# Reading a nanobody interface, one round at a time

The surface covered by this nanobody was a largely helical patch, formed by the target's N-terminal stretch, a middle segment and residues near its C-terminus. The target was a DUF4111 domain-containing protein from Clostridium sp. AM29-11AC.

Target sequence: MYPLYTVASNYSDTLDCVEEIVNNPVYCILNLCRFYALIRDDLTLSKYDGGKWALENMDSNYNDVIKNAMEDYLSDTNNSYDNTRLKEFAGEAISLINDCVNTNKIRK

Starting nanobody: QVQLQESGGGLVQAGGSLRLSCAASGNTDSILLMGWYRQAPGKEREFVAGILGARTFYADSVKGRFTISRDNAKNTVYLQMNSLKPEDTAVYYCAAHDLKTKELYWGQGTQVTVSS

Modelled complex:
Amino acid sequence: MYPLYTVASNYSDTLDCVEEIVNNPVYCILNLCRFYALIRDDLTLSKYDGGKWALENMDSNYNDVIKNAMEDYLSDTNNSYDNTRLKEFAGEAISLINDCVNTNKIRK
Amino acid sequence: QVQLQESGGGLVQAGGSLRLSCAASGNTDSILLMGWYRQAPGKEREFVAGILGARTFYADSVKGRFTISRDNAKNTVYLQMNSLKPEDTAVYYCAAHDLKTKELYWGQGTQVTVSS
């Protein structure tokens, strides 16, 4: 069951990620992944499991970015991220999310 | 400031259909997410259906029977309720979220009564 407030808050945070991802890459990367899983596939996942899902369901070119965020999330590691790649990832993820929002297409 | 006006409730026999409407007025520019909740006597208000842009969401108890839709030109959201059961009896509330201010708006509620 989806409370509308939680969906609203998560989508708003997703839209902010283009600006916030360079300052907070781990949470932005994983929130984009799990919100995309929700909106595309109707899956309610943790941040970590959203990352796992994304490794199999998003462009594999970003697997290094996603894996680094998953590692940093589980442990106190502090991987280095390239700001250009972070912004490219956020743009791609937001485009995919908005396509789902605008078309109501859900993969099974 | 957003006002929500519900309509379409009433008394219907089990197996019947009703269509609820919720018209949004006022400062609606940031109202992308709207939906329906319901509250039966002695129970907590529960989520029924929601729409974010074109993307729809449903409670498990109504999937396949209820359809939410939106007419953006009229700023109106509809709930088509088919195959109604006595357990669908409740006051149905329209809700809207302003994505910028995070404010939640509620309608006054409309009674749906399903008789056996």

Numbering runs sequentially along each chain and follows no antibody scheme. All structures and binding outcomes here are computed predictions, with no experimental measurements behind them. Every replacement was made in the binder, and the starting design served as the first running best.

## Round 1: S30N

S30, in CDR1, had no lasting contact with the target. With S30N, binding was expected to stay about level with the running best. Asparagine made no steady contact either, which probably explains the indifference, and serine was kept.

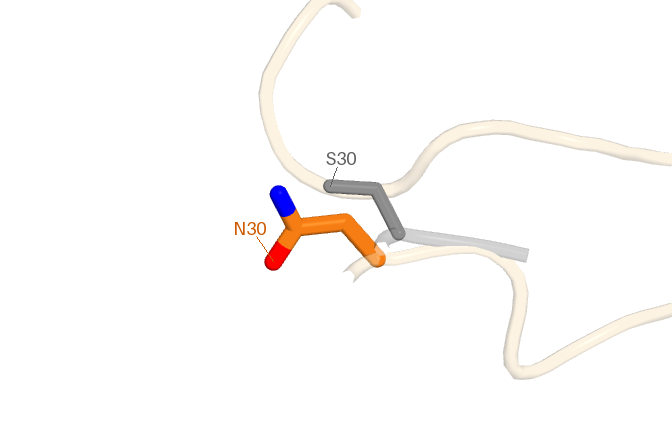
Close-up of S30N, with the old side chain gray and the new one orange; target residues, blue in these views, are too distant to be drawn here. Here and below, any dashes link polar atoms that lie close in one sampled model; the text follows the consensus of the predictions, so the two can differ.

## Round 2: A54W and A95W

A54, in CDR2, formed a backbone-to-backbone hydrogen bond with target V101 and lay against target N102. A95, in CDR3, grazed target L4. In terms of predicted binding, the two tryptophans were a step backward from the running best.

W54 kept those contacts and reached target N104, W95 brushed target A8, and binder K102 gained a salt bridge to target D16. However, binder R55 lost its hold on V101 and N104. The added bulk may have displaced it, though neither replacement could be blamed individually. Both were dropped.

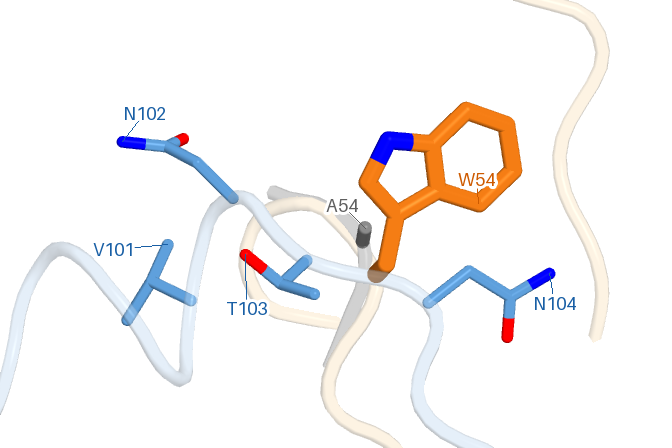
A54W beside target V101, N102, T103 and N104.

## Round 3: A54S and R55M

Next to A54 and its bond to target V101, R55 formed a salt bridge with target D42 and hydrogen-bonded to the backbones of target L38, I39 and V101. It also rested against target I39, V101, N104 and I106. Predicted affinity following A54S and R55M turned out far lower.

The variant could not be placed reliably on the target and was discarded. Losing arginine's charge was a plausible cause, although this pair could not establish that.

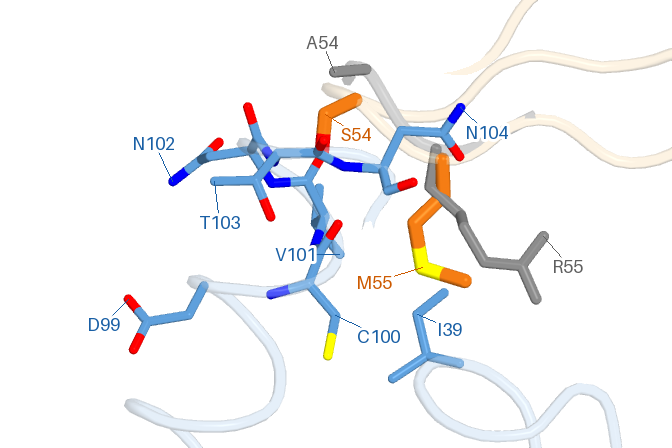
R55M and A54S overlaid on the earlier pose, near target I39, V101 and N104.

## Round 4: L99P

Let's talk about L99P, in CDR3, where leucine lay against target A8 and Y11. It was predicted to hurt binding badly.

Proline touched target L15 instead, and binder K102 paired with target D16, but binder R55 lost its links to target L38 and V101. Proline restricts the backbone, so a reshaped loop may have shifted the whole binder. Leucine stayed.

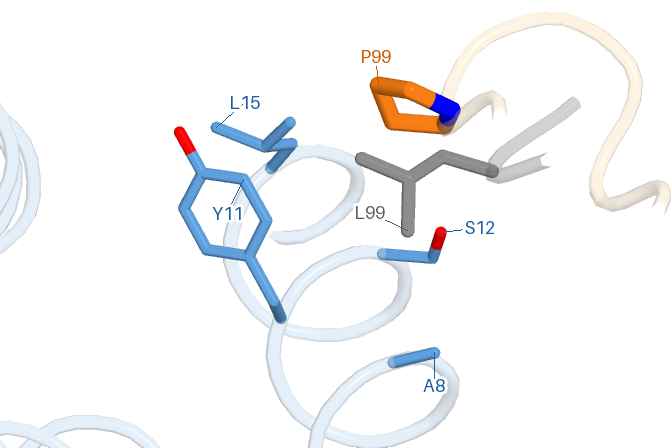
L99P with target A8, Y11, S12 and L15.

## Round 5: L33M and A54Y

L33, in CDR1, sat on the hydrophobic patch of target L4, V7 and A8, while A54 met target V101 and N102. With L33M and A54Y, binding was expected to increase, and this variant became the running best.

M33 covered the same patch. Y54 kept only the backbone bond to V101, and binder R55 lost contact with target V101 and I106. These contacts did not explain the gain, and neither replacement could claim it alone.

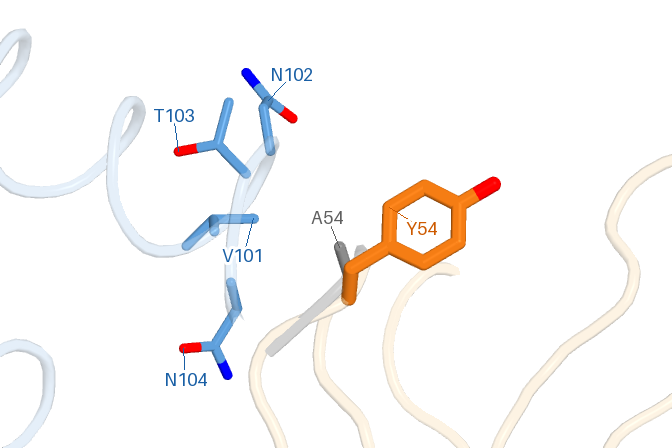
A54Y alongside target V101 through N104.

## Round 6: L52S and F57W

In CDR2, L52 nestled against target Y11 and V101, and F57 against target Y2, V7, L38 and I39. In terms of predicted binding, L52S with F57W was a large step backward.

No dependable binding arrangement emerged. Shrinking one hydrophobic side chain while enlarging another may have spoiled the fit, and neither change was kept.

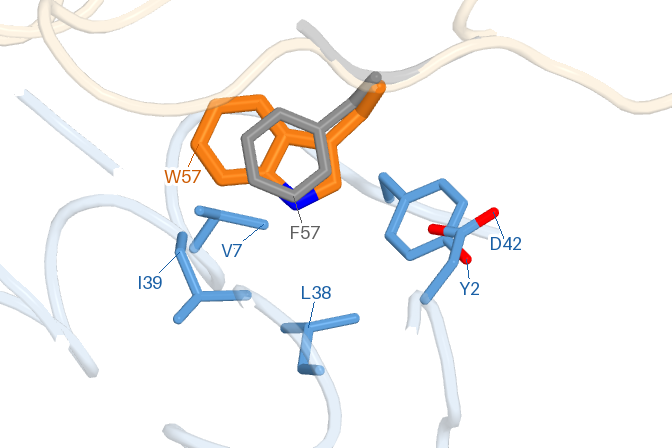
F57W overlaid on the earlier pose, among target Y2, V7, L38, I39 and D42.

## Round 7: R55M

R55 still bonded to the backbones of target L38 and I39 and paired with target D42, although it also lay near the like-charged target R107. Computed affinity following R55M turned out far lower.

The model found no convincing placement. Methionine is long but lacks arginine's charge and hydrogen-bond donors, which suggests that these mattered more than any repulsion from R107. Arginine was retained.

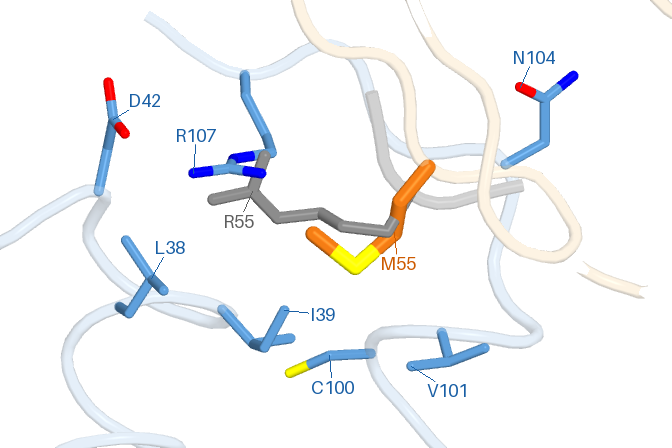
R55M near target L38, I39, D42 and R107.

## Round 8: M33I and L52F

Consider M33I with L52F. Methionine covered target L4, V7 and A8, and leucine touched target Y11 and V101. The pair was predicted to hurt binding greatly.

I33 kept the same partners, F52 added target V7 and I39, and framework F47 gained target L4. Meanwhile, binder L32 lost Y11 and binder F57 lost V7. The new ring may have crowded its neighbors, and the variant was set aside.

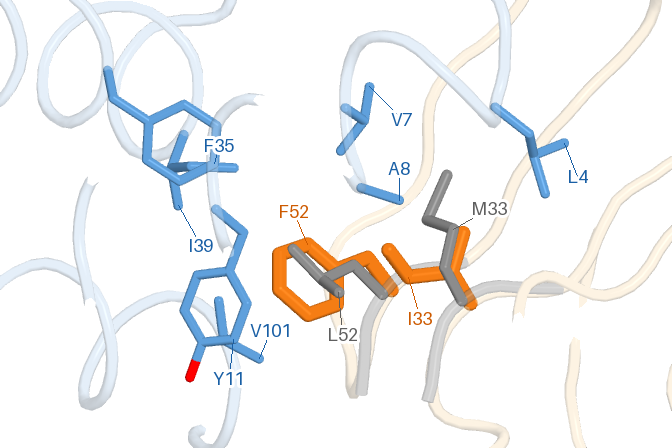
L52F and M33I facing target L4, V7, A8, Y11, I39 and V101.

## Round 9: M33I

Here only M33, lying on target L4, V7 and A8, was replaced. With M33I, binding was expected to decrease relative to the running best.

Isoleucine no longer reached V7, and binder F47 and F57 both lost target Y2. Branching close to the backbone probably suited this patch less well than methionine's flexible chain, which was kept. The steeper decline in round 8 suggested that L52F had carried its own cost.

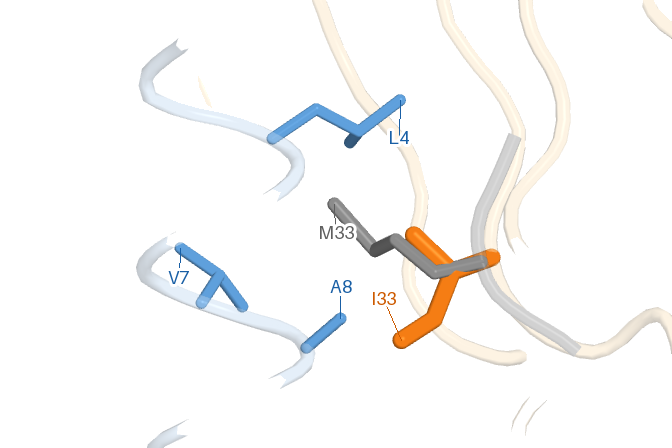
M33I against target L4, V7 and A8.

## Round 10: Y54F

Y54 held target V101 through a backbone hydrogen bond. In terms of predicted binding, Y54F was a major setback.

Phenylalanine kept that bond and added contacts with target N102, T103 and N104. Binder F47 gained target P3 and L4, and binder K102 paired with target D16. The contacts left the loss unexplained, though a ring without its hydroxyl may have suited this polar edge poorly. Tyrosine stayed.

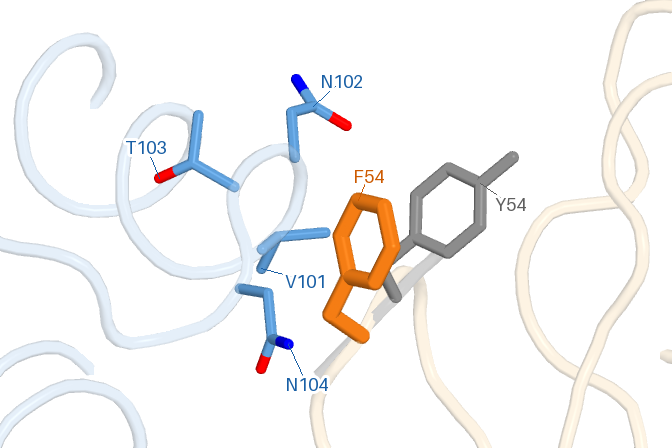
Y54F next to target V101 through N104.

## Round 11: T28I and Y54Q

T28, in CDR1, had no persistent target contact, and Y54 had its backbone bond to target V101. Predicted affinity following T28I and Y54Q turned out higher, so both entered the running best.

I28 also made no steady contact. Q54 kept the bond and leaned on target N102, while binder R55 regained its own backbone bond to V101. A slimmer polar side chain may have let CDR2 settle, although a contribution from I28 could not be excluded.

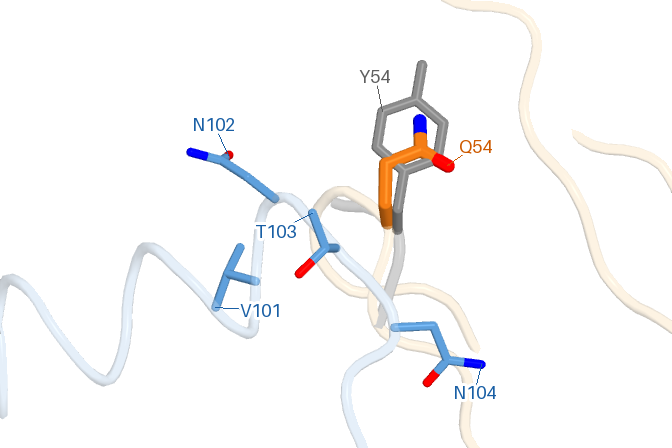
Y54Q beside target V101 through N104.

## Round 12: F57L and Y58S

Take F57L with Y58S, both in CDR2. F57 rested on target Y2, V7 and I39, whereas Y58 only skimmed Y2. The pair was predicted to weaken binding sharply.

L57 barely reached V7, S58 had no stable partner, and binder R55 lost its bond to target L38. Leucine probably underfilled the ring's space, though Y58S may have contributed. Neither was carried forward.

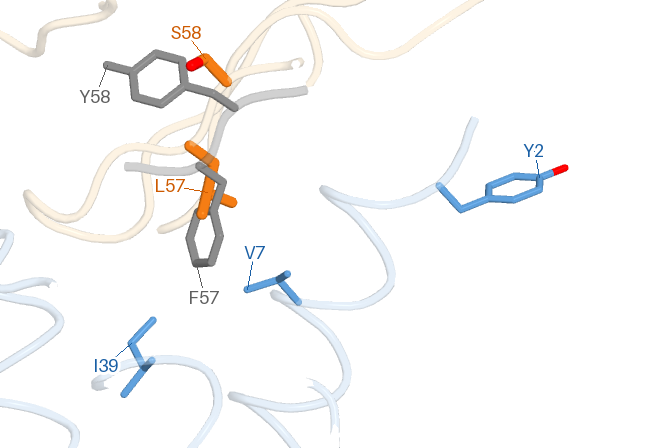
F57L and Y58S with target Y2, V7 and I39.

## Round 13: F57W

F57 again began against target Y2, V7 and I39. With F57W alone, binding was expected to fall far below the running best.

Tryptophan kept V7 and I39 but lost Y2, as did binder F47. Binder R55 also lost its bonds to target L38 and V101. The larger ring seemed to push the interface out of alignment, so phenylalanine remained.

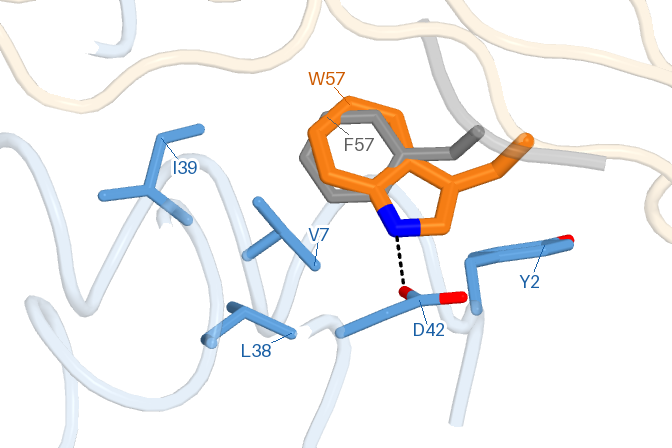
F57W among target Y2, V7, L38, I39 and D42.

## Round 14: L32I and R55S

L32, in CDR1, touched target Y11, and R55 tied together target L38, I39, D42 and V101. In terms of predicted binding, L32I with R55S was a long step backward.

The complex could not be modelled with confidence, and the pair was dropped. Short, neutral serine presumably could not replace arginine's bonds, while the effect of L32I remained unknown.

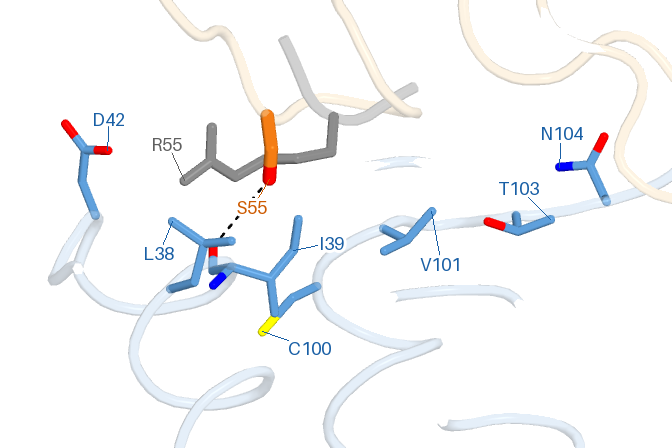
R55S near target L38, I39, D42 and V101.

## Round 15: L99D

In the running best, L99 lay against target Y11. Predicted affinity following L99D turned out higher, and the replacement was adopted.

Aspartate hydrogen-bonded to target S12. Binder L32 also reached S12, and binder F57 regained target L38. A carboxylate readily accepts a hydrogen bond from a serine hydroxyl, and this apparently outweighed the lost hydrophobic contact.

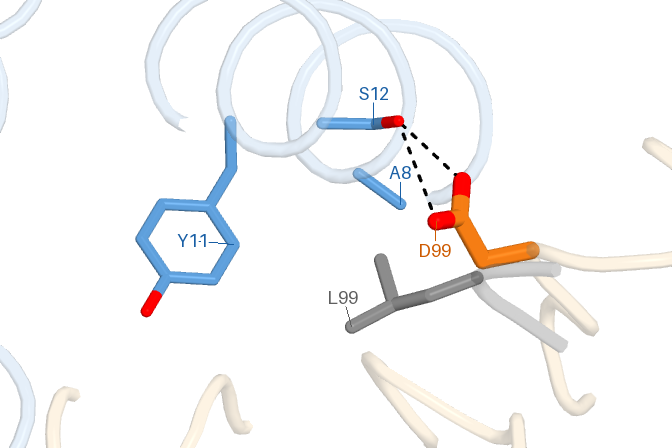
L99D with target A8, Y11 and S12.

## Round 16: L32I and R55G

Now consider L32I with R55G. L32 touched target Y11 and S12, while R55 held target L38, I39, D42 and V101 and lay along target N104 and I106. The pair was predicted to damage binding severely.

No trustworthy placement was found, and the variant was discarded. Glycine removed the arginine side chain entirely, the likeliest cause given round 7, although L32I was never tested alone.

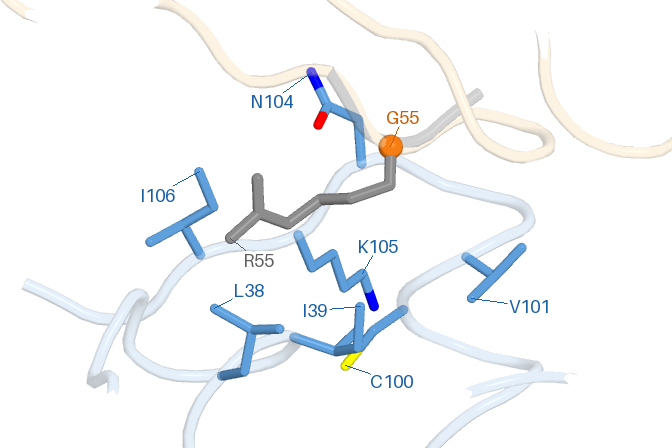
R55G overlaid on the earlier pose, near target L38, I39, V101, N104 and I106.

## The overall best design

The design from round 15 was the best overall, carrying T28I, L33M, A54Q and L99D. It was predicted to bind far better than the start, with a confidently modelled interface.

Final nanobody: QVQLQESGGGLVQAGGSLRLSCAASGNIDSILMMGWYRQAPGKEREFVAGILGQRTFYADSVKGRFTISRDNAKNTVYLQMNSLKPEDTAVYYCAAHDDKTKELYWGQGTQVTVSS

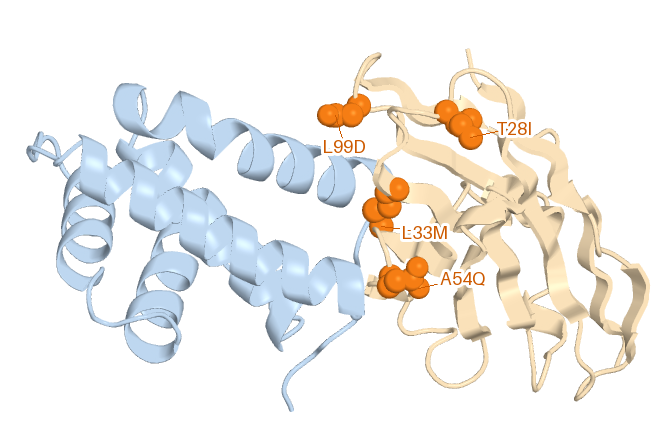
The final complex, with the target pale blue, the binder pale orange and the side chains that differ from the start as orange spheres.

## What this target wants from a binder

The predictions favored arginine at binder position 55, pairing with target D42 and bonding to the backbone of target L38 and I39. Every variant lacking it fared far worse.

Against the hydrophobic surface, they favored carefully sized side chains: methionine at binder position 33 on target L4, V7 and A8, leucine at 52 on target Y11 and V101, and phenylalanine at 57 on target Y2, V7, L38 and I39. Binder Y37, F47 and H97 also covered the N-terminal stretch, but were never varied.

At the edges, the favored design was polar, with glutamine at binder position 54 beside target N102 and aspartate at 99 bonding to target S12. The predictions argued against isoleucine at binder position 33, phenylalanine at 54, tryptophan at 57 and proline at 99. Extra contacts alone were a poor guide, since they often came at the expense of a neighbor's.